The surface covered by the nanobody on the HIRAN domain-containing protein of Pelagibacterium luteolum consists of a stretch of β-strand, a neighbouring helical face and the loops around them. The structures and changes in binding described here are all predictions, and none has been measured.

The target sequence is: MAFAAGGAAPAFASTVRSARSWEMATYVCNTDNCALPPVAGANLTLSPDPSRAYDTQSVLLEHNGQKLGYLPRHIGHLVSGMLSLGIPIEAQVRRVRTAPRLKIDIALKASA

The starting nanobody is: QVQLQESGGGLVQAGGSLRLSCAASGSIFSRSIMGWYRQAPGKQRELVAVIFGTISNYADSVKGRFTISRDNAKNTVYLQMDSLRPEDTAVYYCNAFTLGPPYKNYWGQGTQVTVSS

The predicted pose of the binder on its target:
């Protein structure tokens, strides 16, 4: 079953887990104003964004000071909560497709 | 059966203790990041404690006073709440975020904790 990415998302139907970590495949939402897409392997900065009036629990994704977009809502809410507890969460780009429109697939990982 | 069922809330004096329990279905329990949230009147719901595997973490406001734990044989997560303060008064919700597919939140109905001064 696919993520909130709509339709049958191929690489994002699975989750990798271990006793000391979890990993989640997801994607970047709201990429309309992303002028400089990242490359696969890039590490992203996760920043809770309480200033976003319609979603004060959103999580902004950035690379090299550029906004890329936001986590999908329900995933952003989980991640925002976990970050507020001091849990380190890494985000890394898995795949970038630019046609027909920009799609940035990412992995989120938390470890002990 | 309900997917998540909380119990253990109630009225307690400041300095007292309560233990909340959350029973989950085995399929949800085994696949989920489990947590406790709370919501005071007029406030946003906030994450208080989370557990996944052997790793647990806490909001700064409750560190040293609250302990999250799990009993895998009973598919149950606990929140031991010690040294309670009036500001801990809230509805406490059990949450399970199932690591997909599908990625899904499950919420309990909530249990009221009231701490009197």
């Amino acid at each position: 079953m696919a993520f909130a990415a709509g339709g049958a998302a191929p690489a994002f139907a699975s989750t990798v887990r271990s006793a000391r970590s979890w990993e989640m495949a997801t994607y970047v939402c709201n990429t309309d104003n992303c002028a400089l897409p990242p490359v696969a392997g890039a590490n992203l900065t996760l920043s809770p964004d309480p200033s976003r009036a319609y979603d004060t629990q959103s999580v902004l994704l950035e690379h090299n000071g550029q906004k890329l977009g936001y986590l999908p809502r329900h995933i952003g809410h989980l991640v925002s909560g976990m970050l507020s507890l001091g849990i380190p969460i890494e985000a890394q780009v898995r795949r970038v497709r630019t046609a027909p429109r920009l799609k940035i697939d990412i992995a989120l990982k938390a470890s002990a | 059966q309900v997917q998540l069922q909380e119990s253990g809330g109630g009225l307690v004096q400041a300095g007292g203790s309560l233990r909340l329990s959350c029973a989950a279905s085995g399929s949800i329990f085994s696949r989920s990041i489990m947590g406790w949230y709370r919501q005071a009147p007029g406030k946003q719901r906030e994450l208080v404690a989370v557990i996944f595997g052997t790793i647990s973490n806490y909001a700064d406001s409750v560190k040293g006073r609250f302990t999250i734990s799990r009993d895998n044989a009973k598919n149950t997560v606990y929140l031991q709440m010690d040294s309670l303060r009036p500001e801990d008064t809230a509805v406490y919700y059990c949450n399970a975020f199932t690591l997909g597919p599908p990625y899904k939140n499950y919420w309990g109905q909530g249990t009221q904790v009231t701490v009197s001064s």

Residues are numbered sequentially along each chain, without an antibody numbering scheme. The target's strand runs from S21 to Y27, and its helical face includes H74, I75, L78, G81, M82 and L85. Initially, CDR1 meets the strand, CDR3 spans strand and helix, CDR2 reaches the start of the strand and the end of the helix, and the framework also contributes. All mutations are in the nanobody. Each variant is built on, and compared with, the best design so far, called the template.

R31S+F52L+Y58R is predicted to be neutral, and the template is unchanged. In CDR2, F52 lies against target S21 and W22, whereas the leucine keeps W22 and exchanges S21 for M82. Position 31 makes no lasting contact, and either residue at 58 only grazes target L85. The nanobody settles differently, bringing its T54 to target A19 and its I55 to target I87, with no clear net benefit.

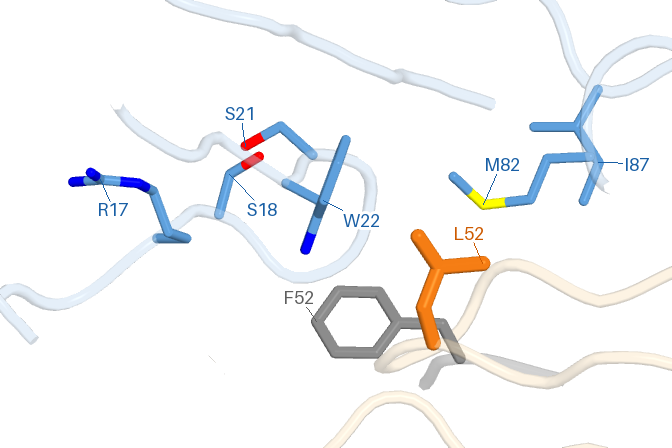
F52L near target S21, W22 and M82, with the old side chain in gray, the new one in orange and target residues in blue. Here and below, any dashes link polar atoms that lie close in one sampled model; the text goes by what most predictions agree on, which may be fewer bonds.

S30E+T54V+A59L ranks higher and becomes the template. The longer leucine at CDR2 position 59 rests on target L85, which alanine scarcely reaches. V54, like the threonine, only skims target A19 and R20, now also V16, and position 30 stays clear of the interface. Added hydrophobic contact may explain the gain, but the three mutations are not separated.

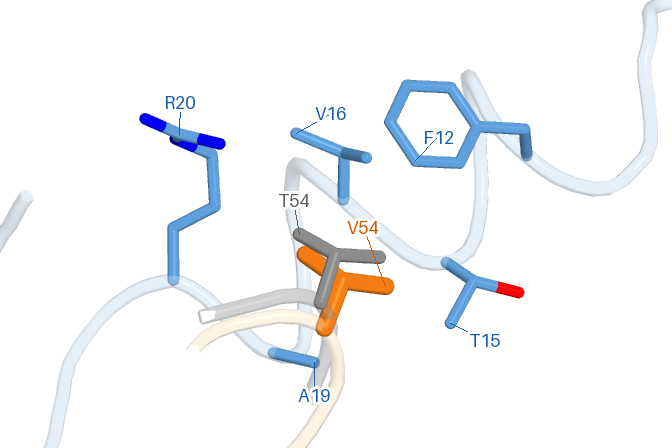
T54V beside target V16, A19 and R20.

F97L is predicted to be strongly deleterious. In the template, this CDR3 phenylalanine sits among target M24, H74, I75 and L78, bridging strand and helix. With leucine, the nanobody cannot be placed reliably. Since both side chains are hydrophobic, the site appears sensitive to shape.

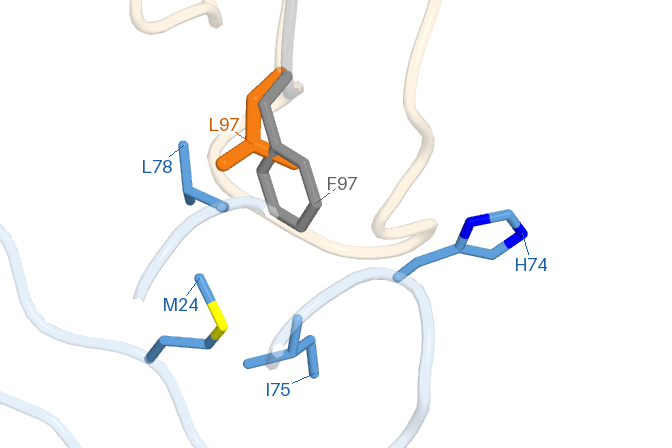
F97L among target M24, H74, I75 and L78, with the variant superimposed on the template's pose.

With E30S+I33P+I55R, computed binding goes down sharply, and no dependable complex emerges. In the template, I33 of CDR1 contacts target W22 and M82, while I55 of CDR2 contacts target R20 and A112. Proline could distort the backbone at 33, and arginine brings a positive charge near R20. Position 30 has no steady contact to lose.

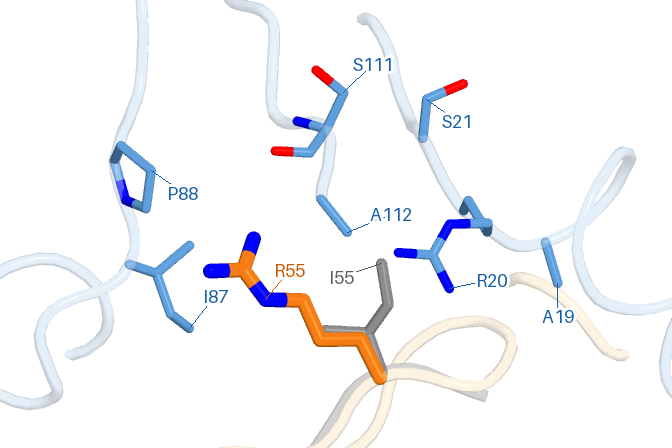
I55R near target R20, S21 and A112, with the variant superimposed on the template's pose.

I33A+V54S+I55L also comes out far behind in the prediction, again without a trustworthy placement. Alanine removes most of the side chain that meets target W22 and M82, serine replaces a marginal contact, and leucine moves the branch point of the residue facing target R20 and A112. Poorer nonpolar fit at 33 or 55 is a plausible cause.

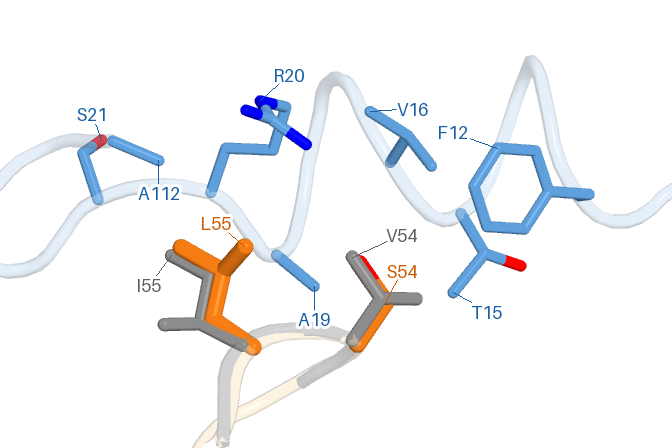
I55L and V54S near target A19, R20 and A112, with the variant superimposed on the template's pose.

F52Q is predicted to be beneficial and is carried forward. Glutamine gives up the contact with target S21 but still lies against W22, so an aromatic ring is evidently unnecessary here. Elsewhere, nanobody I55 reaches target A19, and the backbone of nanobody Y103 gains a hydrogen bond to target H74. The more flexible side chain may let these residues settle more closely.

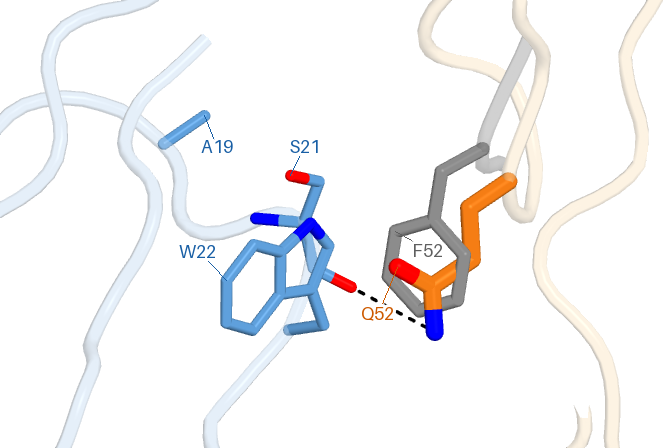
F52Q next to target A19, S21 and W22.

I33V+F97I+Y103N is predicted to boost binding and gives the next template. V33 keeps target W22 and trades M82 for L78, while I97 retains all four partners of the phenylalanine. In CDR3, N103 preserves the tyrosine's contact with target M24 and its hydrogen bonds to the A25 backbone and H74, adding a hydrogen bond to T26 and contact with I75. Nanobody L99 gains contacts with target W22 and M24 and pairs backbone to backbone with A25, although I55 loses target A19. The smaller side chains may together let CDR3 approach the strand.

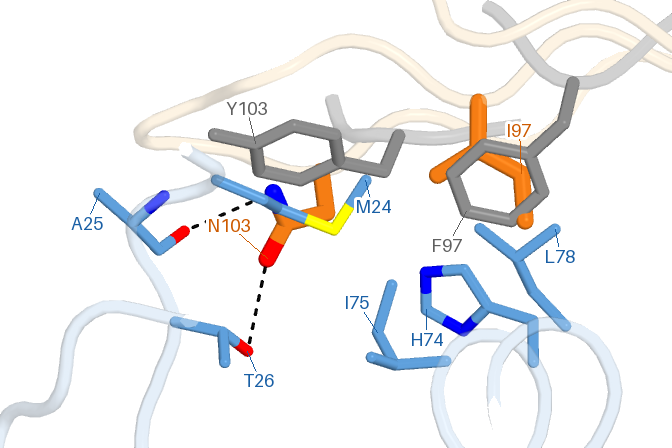
Y103N and F97I facing target M24, A25, T26, H74, I75 and L78.

V33P+N57V+Y58L ranks far lower and yields no reliable complex. The mutations alter the CDR1 contact with target W22 and L78, the CDR2 contact between N57 and target I87, and a glancing one with target L85. This is the second large loss involving proline at 33, which suggests a backbone problem, although other mutations accompany it both times.

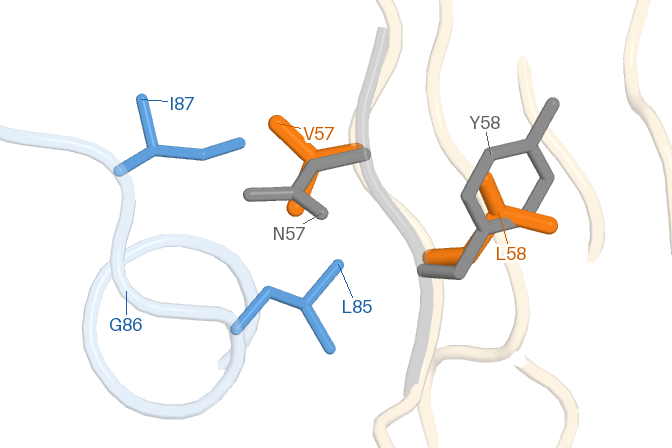
N57V and Y58L near target L85, G86 and I87, with the variant superimposed on the template's pose.

V54T+L59A+G100R comes out ahead in the prediction and is adopted, returning 54 and 59 to their starting residues. V54 lies against target R20, whereas T54 hydrogen-bonds to it through its backbone. In CDR3, R100 only brushes target A25, as glycine does, but neighbouring P101 now rests on that residue. Nanobody V33 loses target L78, and A59 largely withdraws from L85, so both contacts appear dispensable. Replacing glycine may stiffen CDR3, though its share of the gain is unknown.

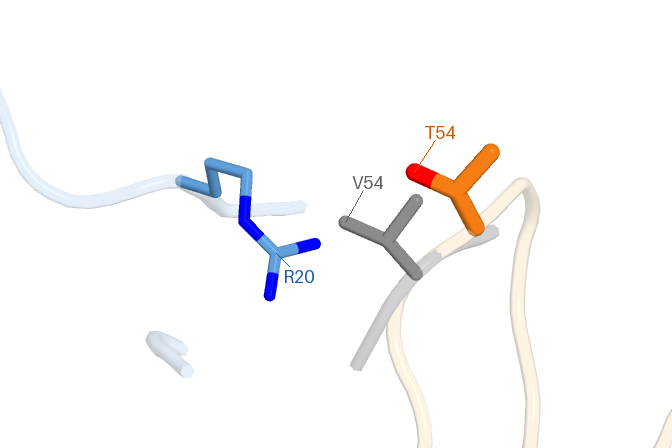
V54T beside target R20.

V50A+Y58K+P101G is predicted to diminish binding. Glycine retains little of the proline's contact with target A25. In CDR2, A50 keeps only L78 of the valine's faint contacts with target L78, M82 and I87, and position 58 remains peripheral. The nanobody repositions, gaining a few contacts, including two in the framework, but losing the hydrogen bond from T54 to target R20. A looser CDR3 could contribute.

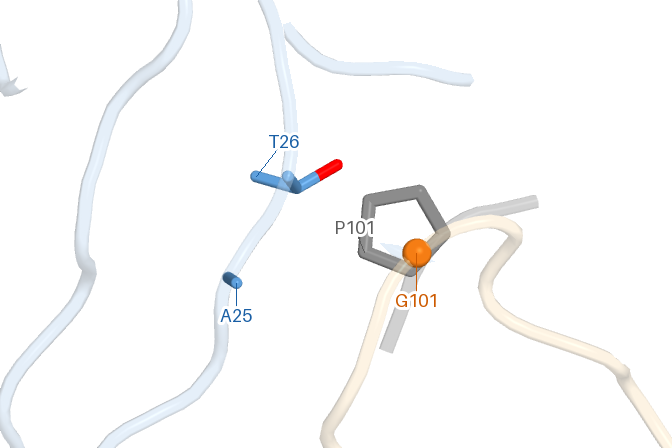
P101G beside target A25 and T26.

P101D is predicted to be strongly deleterious. In place of the proline's contact with target A25, aspartate forms a backbone hydrogen bond to A25, touches Y27 and makes a salt bridge with target K103. However, it also approaches the like charge of target D105, and as the nanobody moves, its L99 loses target W22. Repulsion and loss of the proline's rigidity may outweigh the new interactions.

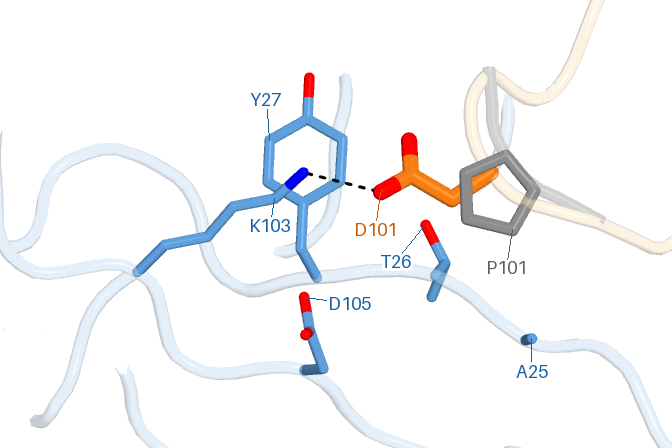
P101D near target A25, Y27, K103 and D105.

For L99F+R100K+N105Y, computed binding goes down substantially. F99 keeps the backbone pairing with target A25 but loses the leucine's contacts with W22 and M24, suggesting that the ring fits poorly. K100 is as marginal as the arginine. At CDR3 position 105, tyrosine adds a hydrogen bond to the existing contact with target H74, yet the backbone bonds from nanobody N103 to H74 and from T54 to target R20 disappear.

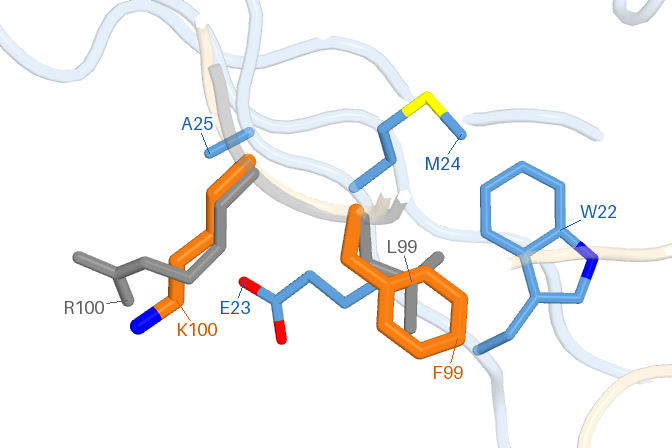
L99F and R100K along target W22, E23, M24 and A25.

I97F, a reversion, ranks far lower. Phenylalanine touches the same target residues, M24, H74, I75 and L78, but the nanobody sits differently. Its N103 gains target M24, while L99 loses M24, I55 loses W22 and T54 loses its bond to R20. The ring, tolerated in earlier templates, seems too bulky for this arrangement. Given the earlier leucine result, the advantage of isoleucine probably lies in its β-branched shape as well as its size.

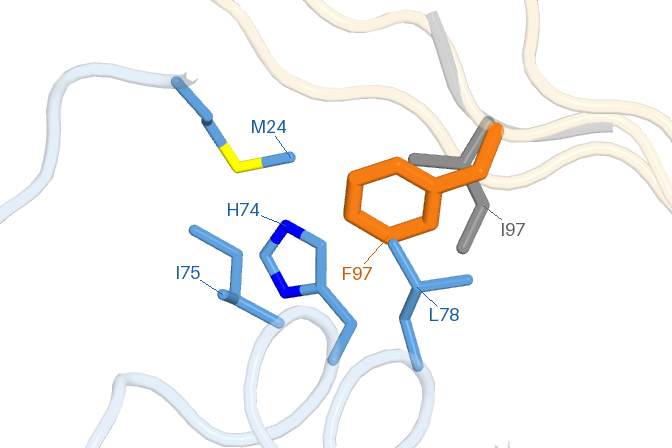
I97F among target M24, H74, I75 and L78, with the template superimposed on the variant's pose.

I55E+T98V+L99G is predicted to diminish binding greatly. I55 spans target R20, S21, W22 and A112, whereas glutamate keeps only R20, with which it forms a salt bridge. G99 preserves the backbone pairing with target A25 but has no side chain for W22 and M24, and position 98 stays marginal. The T54 bond is lost again. Neither the salt bridge nor several new contacts elsewhere appear to replace the missing hydrophobic surface.

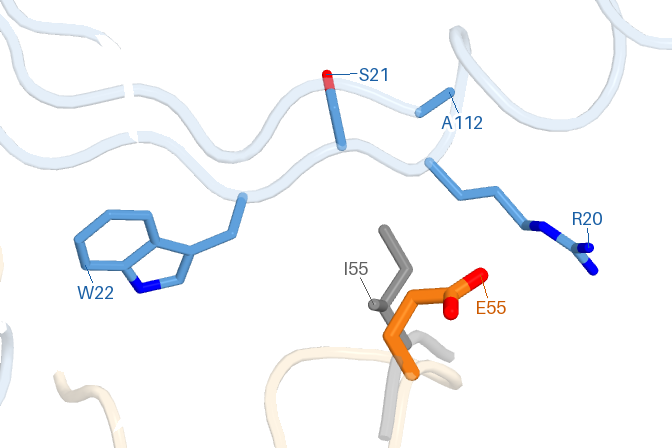
I55E facing target R20, S21, W22 and A112.

A59D+N103Q+N105V falls far behind in the prediction. Glutamine, one methylene longer than asparagine, keeps the bond to the target's A25 backbone and the contact with I75 but loses the hydrogen bonds to T26 and H74. V105 still touches target H74, D59 puts a charge against the nonpolar target L85, and T54 releases target R20. The thinner hydrogen-bond network is a likely contributor.

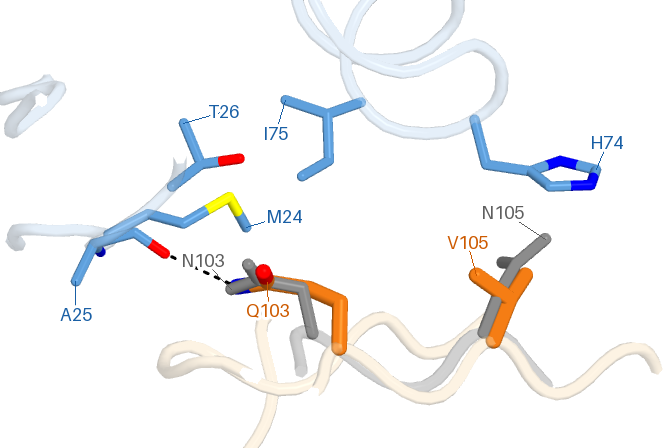
N103Q and N105V near target A25, T26, H74 and I75, with the template superimposed on the variant's pose.

P102I+N103E+N105E is predicted to be highly deleterious, and the nanobody's placement becomes uncertain. All three template residues lie near target H74, P102 only loosely. Glutamate at 103 is longer than asparagine and lacks an amide to donate a hydrogen bond to the target's A25 backbone. Two nearby negative charges and the loss of a proline may also unsettle CDR3.

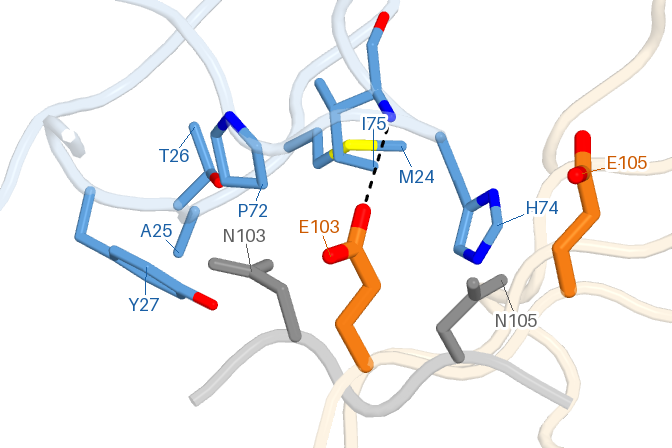
N103E and N105E near target A25, T26, H74 and I75, with the variant superimposed on the template's pose.

With N57D+L99V+P101L, computed binding drops steeply. The shorter V99 keeps target M24 and the A25 backbone pairing but no longer reaches W22. L101 extends the proline's contact from target A25 to T26 and Y27, while D57 stays against target I87, now with a charge. Nanobody V33 regains target L78, and T54 loses its bond to R20. As with phenylalanine and glycine at 99, the loss of W22 may matter most.

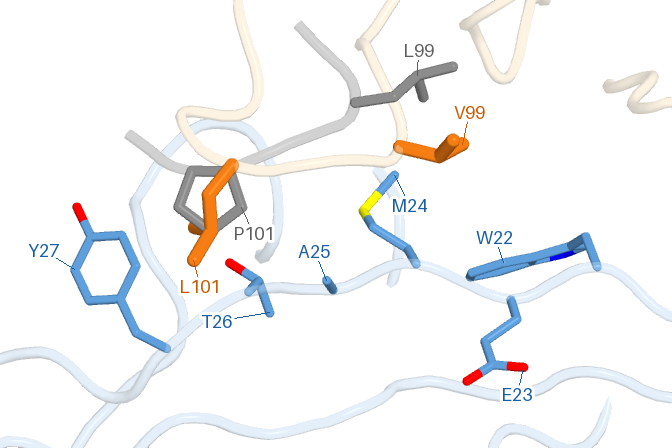
L99V and P101L along target W22, M24, A25, T26 and Y27.

The best design overall is the template produced by V54T+L59A+G100R. It differs from the start by S30E+I33V+F52Q+F97I+G100R+Y103N, ranks far higher in predicted binding and has a confidently modelled interface.

Its sequence is: QVQLQESGGGLVQAGGSLRLSCAASGSIFERSVMGWYRQAPGKQRELVAVIQGTISNYADSVKGRFTISRDNAKNTVYLQMDSLRPEDTAVYYCNAITLRPPNKNYWGQGTQVTVSS

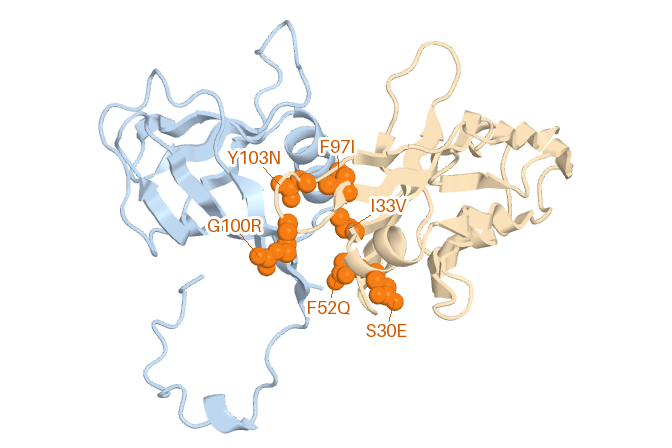
The final complex, with the target in pale blue, the nanobody in pale orange and side chains that differ from the start as orange spheres.

The predictions favor a binder whose CDR3 follows the target's strand while filling the space between strand and helix. Isoleucine at nanobody position 97 suits target M24, H74, I75 and L78, and glutamine at 52 is preferred to phenylalanine beside target W22. Both preferences rest on single mutations. With less certainty, since they change only in combination, leucine at 99 is favored for covering W22 and M24, and the short amide of N103 for bonding to A25 and T26. Proline is the preferred residue tried at 101. Nanobody V33 and I55 add branched hydrophobic contact with W22, while T54 holds target R20 through its backbone, N105 meets target H74 and framework L47 covers target G81, M82 and L85.

The predictions disfavor leucine at 97, phenylalanine there once the interface has been remodelled, and aspartate at 101 near target D105. Combinations that put proline at 33, a charge at 55 or a longer polar residue at 103, or that replace L99, also fare poorly. New salt bridges do not rescue variants that give up nonpolar contact with W22.